Side-chain preferences of a minibinder against a YdjC-like protein

A tryptophan, flanked by an arginine and a tyrosine, distinguishes the binding site on this YdjC-like protein from Selenomonas. The structures described here are computed, and every effect on binding comes from a calculated assessment of the interface, not from experiment.

Target: MNMNNVALIKAAFKDLDAFSVTMDVDWASDYVIKEAVTFFQGCQIPLTLFFTHTSPYIHHLIRTESVSYGIHPNFIQPSSQGEDKEAVIHYCMTHFPQAEAFRAHRWYADNDIYTELYNRGIRYESNLCTMLDVIPPFVHRSGMVSFPAFFEDGAYLYHGLDLNFSSVKSYFEQPGVKVINIHPMHLLINTPDFQYMRDIKDSVSRDVWNSISDEIIEQIRNKAARGITDFITELADYLVQKNVPQYTLAQLYHMI

Starting binder: MLLGGLTEVELNKDDGYLYEVWELYDDETNTTTIIEVLYKYDDDDDDDDDDGYLVPIRKRIIRR

Structure prediction before any mutation:
Amino acid sequence: MNMNNVALIKAAFKDLDAFSVTMDVDWASDYVIKEAVTFFQGCQIPLTLFFTHTSPYIHHLIRTESVSYGIHPNFIQPSSQGEDKEAVIHYCMTHFPQAEAFRAHRWYADNDIYTELYNRGIRYESNLCTMLDVIPPFVHRSGMVSFPAFFEDGAYLYHGLDLNFSSVKSYFEQPGVKVINIHPMHLLINTPDFQYMRDIKDSVSRDVWNSISDEIIEQIRNKAARGITDFITELADYLVQKNVPQYTLAQLYHMI
Amino acid sequence: MLLGGLTEVELNKDDGYLYEVWELYDDETNTTTIIEVLYKYDDDDDDDDDDGYLVPIRKRIIRR
């Protein structure tokens, strides 16, 4: 354990008020990923993406340095990334050898996973998720820096919270480092409630999910009611108007 | 400064949950924050990866 890193993190983040927008791609199609990236970049909001797989568009994003990124390993079997923890880590690090960050799919990781990923070059993570409570960045006992997630769109939908951003604006006005987690499919289809997305996932195969086109998105997009895209649009407007700094997780980590 | 870690992790696929306890120690205030998170695992499909996601349903922050 490096006590100098602990002191450096206190110095960097003690009084920092900032946002960091992140997205877990969760095997979404290139069309869906591209539309979600375009949405935020059109607002000049910098992004960290957590990648689950390789694709032509994902390679493009990495090659052009258009986004900051990390890996999104699935340690809960069955996993398309491997048959056990070691295989999943090998898959992710082989495909993304320069990644320095991770967020585990379904938030599942344990201390052995942290130690192994640290030994493979991972240095920061975002695995602790709260709902509108600000937890300052901290040092995990593995040596990794943790940036807890403040907001996650799926959890917001699951709890049936008010989709008018104004209802929770005061939580976003809290000081501190606030990490926001968005899923491209929720953004694209304007999910109005948790069951809506669950019904769509139950109605399509994983191969269809991973190749969803603009035609299918237009068919399944919620047009009837207020949804999470309406909320995220209001949130994005707030972020731009608020003038609070926005950083990728890589930018935050390198402030240390 | 916050020095932290997972002190408990329980994944129960049959009952559909992930339960975690995080402990964070701040040496400036000599306080421990205990964060208990329960994520619902609402997909029992055997298919790879796309069996849904865990959604936090309970959190508690305790300061001393």

The 64-residue binder has four strands and an acidic helix-and-loop segment between the last two. Each trial makes substitutions in the parent, the best design so far, and is compared with it.

Trial 1. Changing glycine 5 to isoleucine and lysine 59 to arginine is expected to make little difference. Ile5, in the first strand, gains packing against the target's Asn111 and Arg141. Arg59, in the last, keeps the salt bridge to target Asp133 but loses Thr130 and Met131. Gain and loss may cancel, and the parent stays.

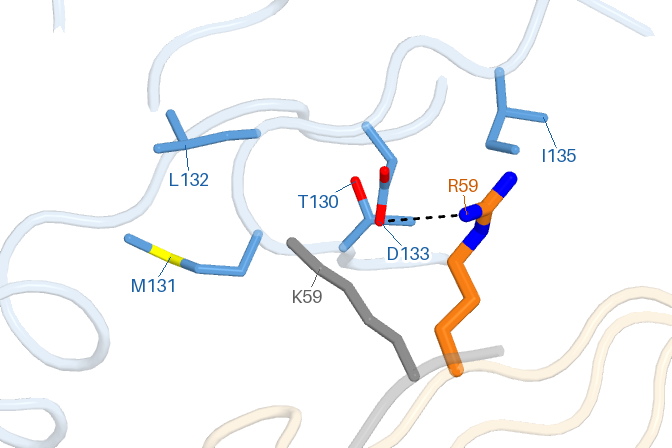
Lysine 59 to arginine near target Thr130, Met131 and Asp133, with the old side chain gray, the new one orange and target residues blue. These views use one predicted model apiece and draw its polar contacts as dashes; the text follows the consensus of the predictions, so the two can differ.

Trial 2. Aspartate 47 to tyrosine, with leucine 54 to isoleucine, leaves predicted binding about level. Helical residue 47 gives up target Arg206 and only grazes Pro78, while either aliphatic side chain at loop position 54 rests against target Arg106. Neither substitution is kept.

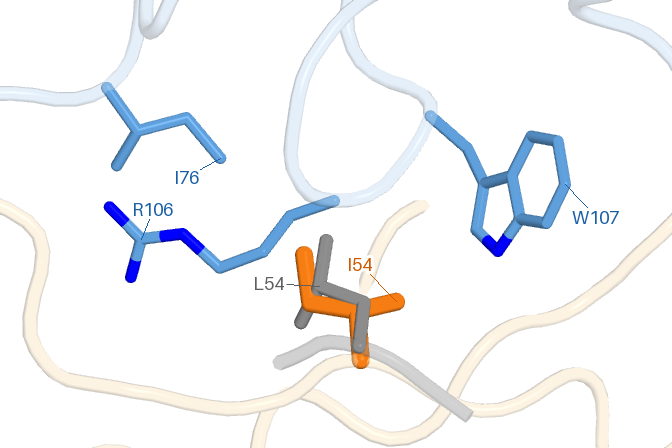
Leucine 54 to isoleucine beside target Ile76, Arg106 and Trp107.

Trial 3. Leucine 2 to isoleucine, valine 9 to phenylalanine and aspartate 51 to glutamate are together expected to be neutral. Ile2 keeps the backbone hydrogen bond to target Val139 but loses packing on Pro136 and Phe138. The larger Phe9 reaches beyond target Tyr108 to Ala109 and Asp110, and Glu51 remains peripheral. The parent is unchanged.

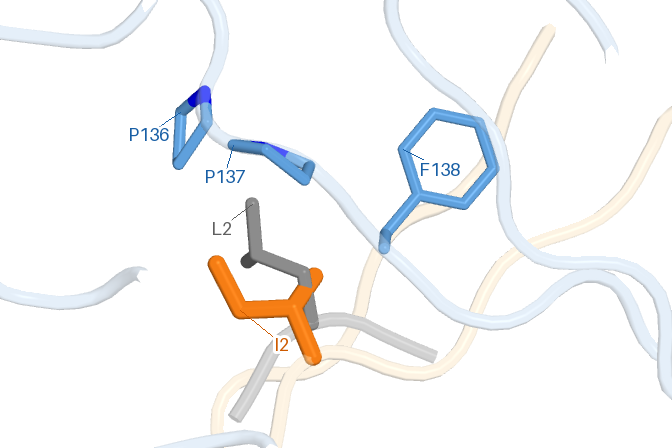
Leucine 2 to isoleucine beside target Pro136, Pro137 and Phe138.

Trial 4. Leucine 2 to isoleucine, paired with proline 56 to leucine, is expected to help. Ile2 behaves as before. In the last strand, residue 56 trades target Ala155 for Cys129, Thr130 and Met131, keeping its backbone bond to His159. Leucine's longer reach across this largely nonpolar patch is a plausible cause, although it is not tested alone. This design becomes the parent.

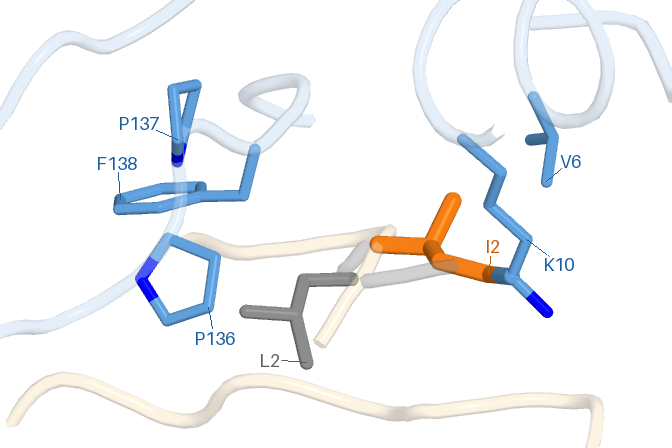
Leucine 2 to isoleucine among target Val6, Lys10, Pro136 and Phe138.

Trial 5. Leucine 3 to alanine and aspartate 49 to asparagine are expected to hurt. The short Ala3 loses packing on target Met1 and Val6. In the acidic loop, Asp49 contacts the target's Ser79 and Ser80, whereas Asn49 merely brushes Arg106. That polar site may prefer a charged hydrogen-bond acceptor. Both are discarded.

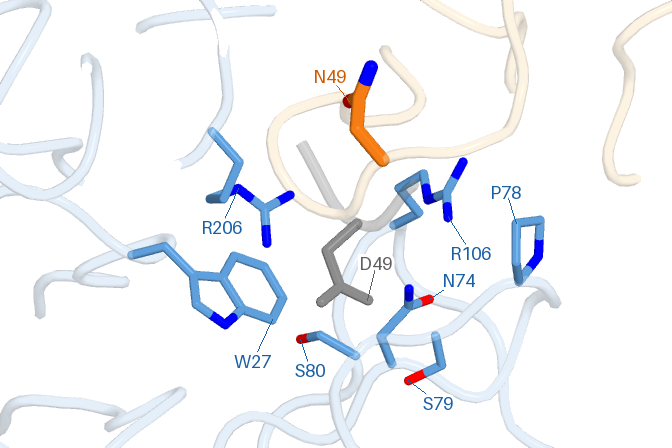
Aspartate 49 to asparagine near target Ser79, Ser80 and Arg106.

Trial 6. Methionine 1 to isoleucine, aspartate 27 to tryptophan and valine 55 to methionine are also expected to hurt. Ile1 gains target Val6 and Lys10, but the binder's Trp27 forfeits a salt bridge to Lys10 and finds no stable partner. Met55 keeps target Tyr158 while losing Ala155 and Phe194. The binder also shifts, obscuring the cause, and the parent stands.

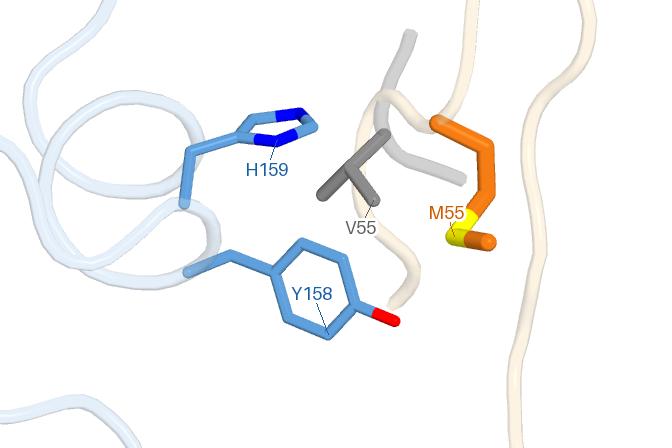
Valine 55 to methionine near target Tyr158 and His159, with the old binder overlaid on the new pose.

Trial 7. Leucine 3 to arginine, aspartate 42 to proline and aspartate 50 to glutamate are expected to help. Arg3 loses target Met1 and Val6. Loop residue Pro42 gives up a salt bridge to target Arg198, which binder Asp46 now makes, and lies against the rings of Tyr158 and Phe194. Whereas Asp50 packs only on target Trp27, Glu50 also hydrogen-bonds to Asn74, Ser79, Ser80 and, through its backbone, His105, and pairs with Arg206. One extra methylene seems to bring the carboxylate into this polar pocket, though its contribution is not isolated. All three enter the parent.

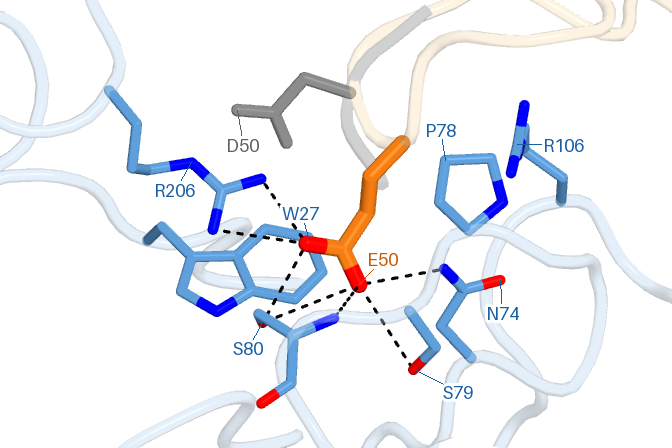
Aspartate 50 to glutamate among target Trp27, Asn74, Ser79, Ser80 and Arg206, with the old binder overlaid on the new pose.

Trial 8. Isoleucine 35 to leucine with aspartate 49 to proline is expected to hurt. Leu35, in the third strand, keeps target Ile135 but loses Leu128. Residue 49 exchanges its backbone bond to target Arg106 for one to Lys201 and packs on Trp209. The binder moves, and Glu50 loses target Trp27 and Asn74, suggesting that the rigid proline misplaces its neighbour. Neither is retained.

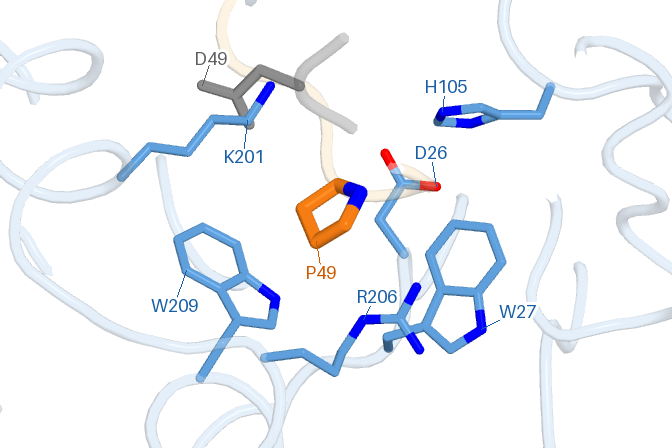
Aspartate 49 to proline near target Lys201, Arg206 and Trp209, with the old binder overlaid on the new pose.

Trial 9. Glycine 4 to tyrosine, aspartate 46 to tyrosine and valine 55 to methionine are expected to hurt severely. Gly4 pairs its backbone with target Val139 and Arg141. Tyr4 keeps only Arg141, and the binder's Ile2 also loses Val139, as though the ring pries the strands apart. Tyr46 exchanges the salt bridge to target Arg198 for packing on Ile76 and Arg106, and Met55 again loses Ala155. The parent remains.

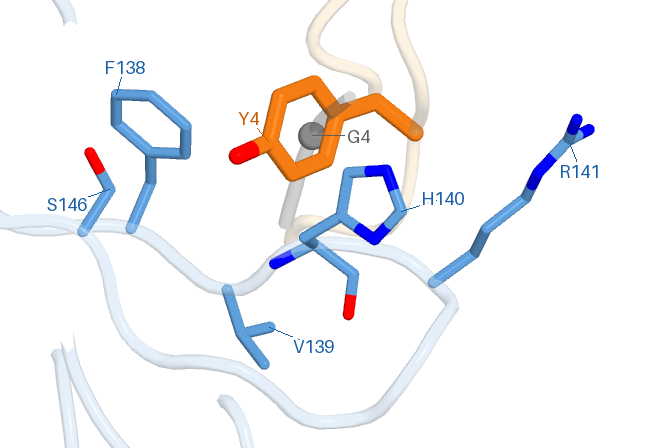
Glycine 4 to tyrosine beside target Phe138, Val139, His140 and Arg141.

Trial 10. Proline 42 to lysine and glutamate 50 to valine are expected to hurt. Lys42 leaves the target's aromatic rings and pairs with Asp202, but sits near the like-charged Arg198. The nonpolar Val50 cannot replace the carboxylate's interactions and makes only backbone bonds, to target His105 and Arg106. The binder shifts; either substitution may be responsible, and both are dropped.

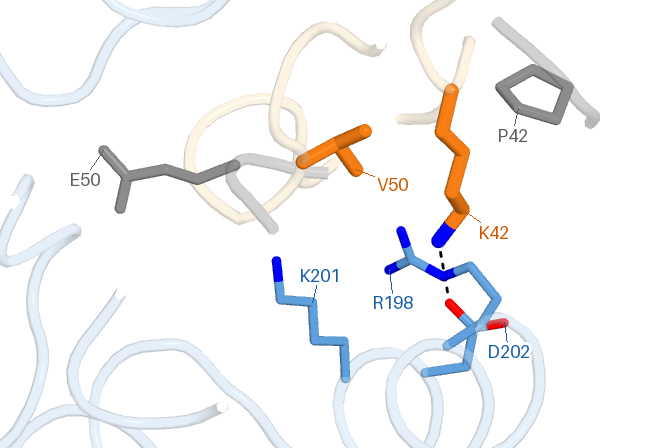
Glutamate 50 to valine and proline 42 to lysine, with target Arg198, Lys201 and Asp202 drawn and the old binder overlaid on the new pose.

Trial 11. Leucine 6 to isoleucine, valine 37 to asparagine and isoleucine 57 to threonine are expected to have little net effect. Ile6 preserves contacts with target Asp110 and Asn111. In the third strand, Asn37 replaces packing on target Leu128 with a hydrogen bond to the Cys129 backbone. Thr57 moves from target His159 to Met131 as the pose changes. The parent is kept.

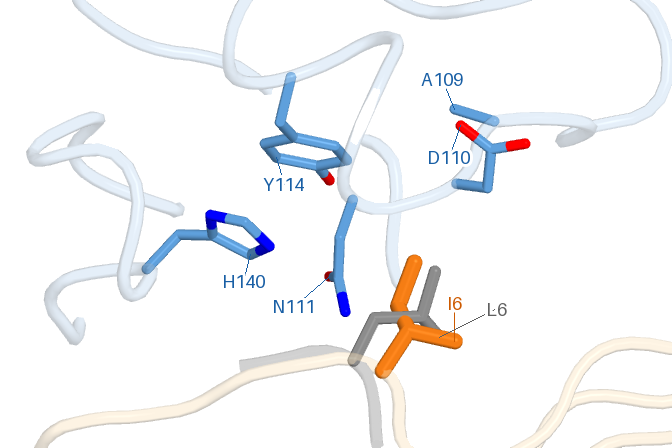
Leucine 6 to isoleucine near target Asp110, Asn111 and Tyr114.

Trial 12. With only leucine 6 to isoleucine and valine 37 to asparagine, predicted binding is again level. Both repeat their contacts, so the threonine at 57 apparently matters little. Binder Leu56 loses target Thr130 and Met131 without net cost, perhaps offset by Trp22 gaining Tyr114 and His140. Nothing is carried forward.

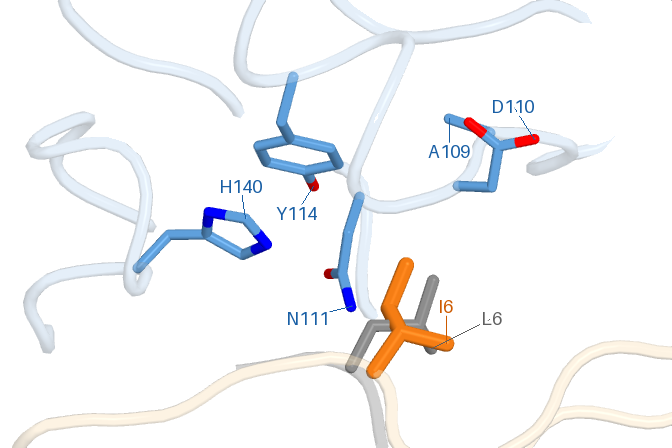
Leucine 6 to isoleucine beside target Ala109, Asp110, Asn111 and His140.

Trial 13. Leucine 54 to lysine, valine 55 to isoleucine and leucine 56 to isoleucine are expected to hurt. The last strand appears to slip by one residue: Lys54 leaves target Arg106 for Tyr158 and His159, Ile55 takes over Cys129 and Met131, and Ile56 has no lasting contact. Glu50 loses target Trp27 and Asn74, so the slip probably disturbs the preceding loop. The parent stays.

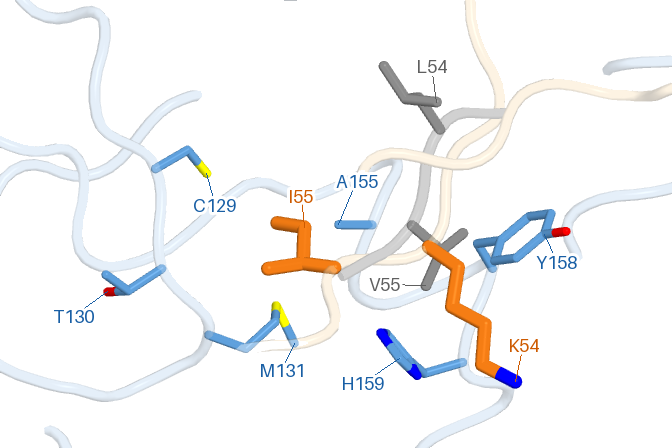
Valine 55 to isoleucine and leucine 54 to lysine near target Cys129, Met131, Tyr158 and His159, with the old binder overlaid on the new pose.

Trial 14. Methionine 1 to glycine, valine 9 to asparagine and aspartate 51 to asparagine are expected neither to help nor to hurt. Gly1 largely relinquishes target Val6 and Lys10, while Asn9 keeps Tyr108 and adds Asp110. Asn51 trades a salt bridge to target Arg206 for packing on Trp209, suggesting that this charge is dispensable. None is adopted.

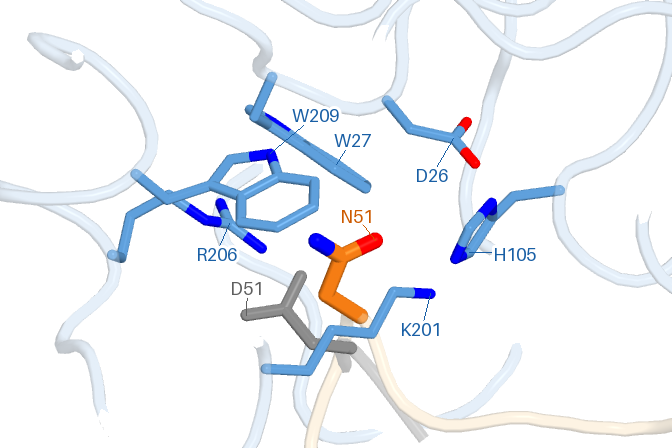
Aspartate 51 to asparagine near target Lys201, Arg206 and Trp209.

Trial 15. Tryptophan 22 to glutamine, glutamate 28 to threonine and tyrosine 39 to tryptophan leave expected binding much the same. Gln22, in the second strand, still packs on target Leu128 and Phe138, so an indole seems unnecessary there. Thr28 loses the salt bridge to target Lys14, while Trp39 keeps Trp107 and adds Cys129. The parent is retained.

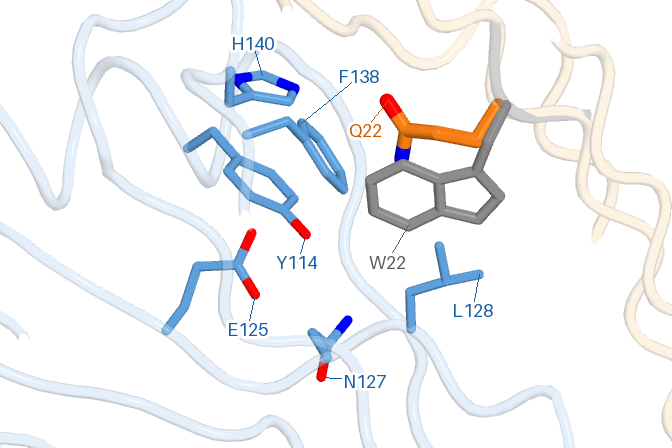
Tryptophan 22 to glutamine beside target Leu128, Phe138 and His140.

Trial 16. Glycine 4 to serine, leucine 18 to tryptophan and glutamate 20 to aspartate are expected to hurt greatly. Ser4 bonds to target Val139 but loses Arg141, and binder Ile2 again loses Val139. In the second strand, Trp18 keeps target Tyr108 but loses Trp107, and residue 20 remains marginal. Even a small side chain at position 4 may disrupt strand pairing, although neither replacement is tested alone. All three are rejected.

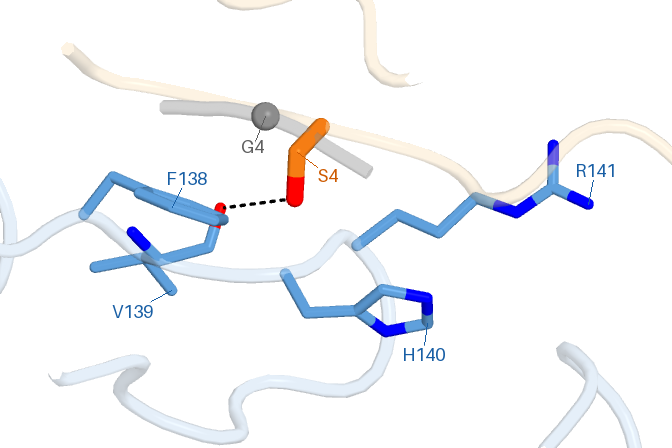
Glycine 4 to serine beside target Phe138, Val139, His140 and Arg141.

The best design is that of trial 7, carrying Ile2, Arg3, Pro42, Glu50 and Leu56. It is predicted to bind far better than the start, with a confidently modelled interface.

Final binder: MIRGGLTEVELNKDDGYLYEVWELYDDETNTTTIIEVLYKYPDDDDDDDEDGYLVLIRKRIIRR

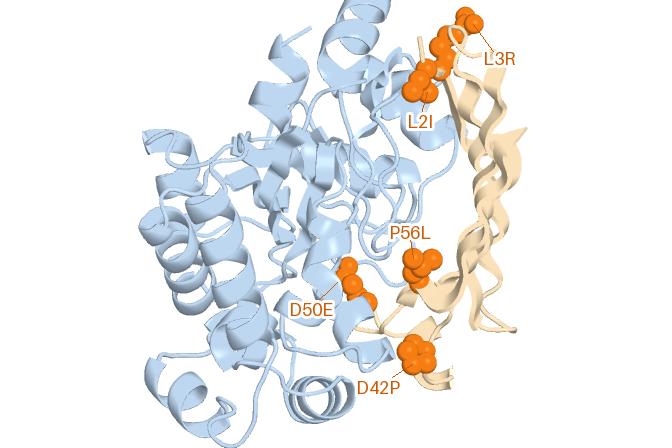
The final complex, with the target pale blue, the binder pale orange and side chains that differ from the start as orange spheres.

The predictions favor a binder that pairs its first strand with target Val139 and Arg141, keeping glycine at position 4, and places glutamate 50 among target Asn74, Ser79, Ser80 and Arg206. They also favor nonpolar contacts: Leu56 near target Cys129 and Met131, Val55 on Ala155, Pro42 on Tyr158 and Phe194, and Leu18 on Trp107 and Tyr108. An acid at 46 complements target Arg198, whereas binder positions 9, 22 and 57 appear tolerant. Because substitutions come in groups, these preferences remain inferences. The changes to avoid are a side chain at 4, proline at 49, lysine at 42, loss of the carboxylate at 50, and substitutions at 54 to 56 that move the last strand out of register.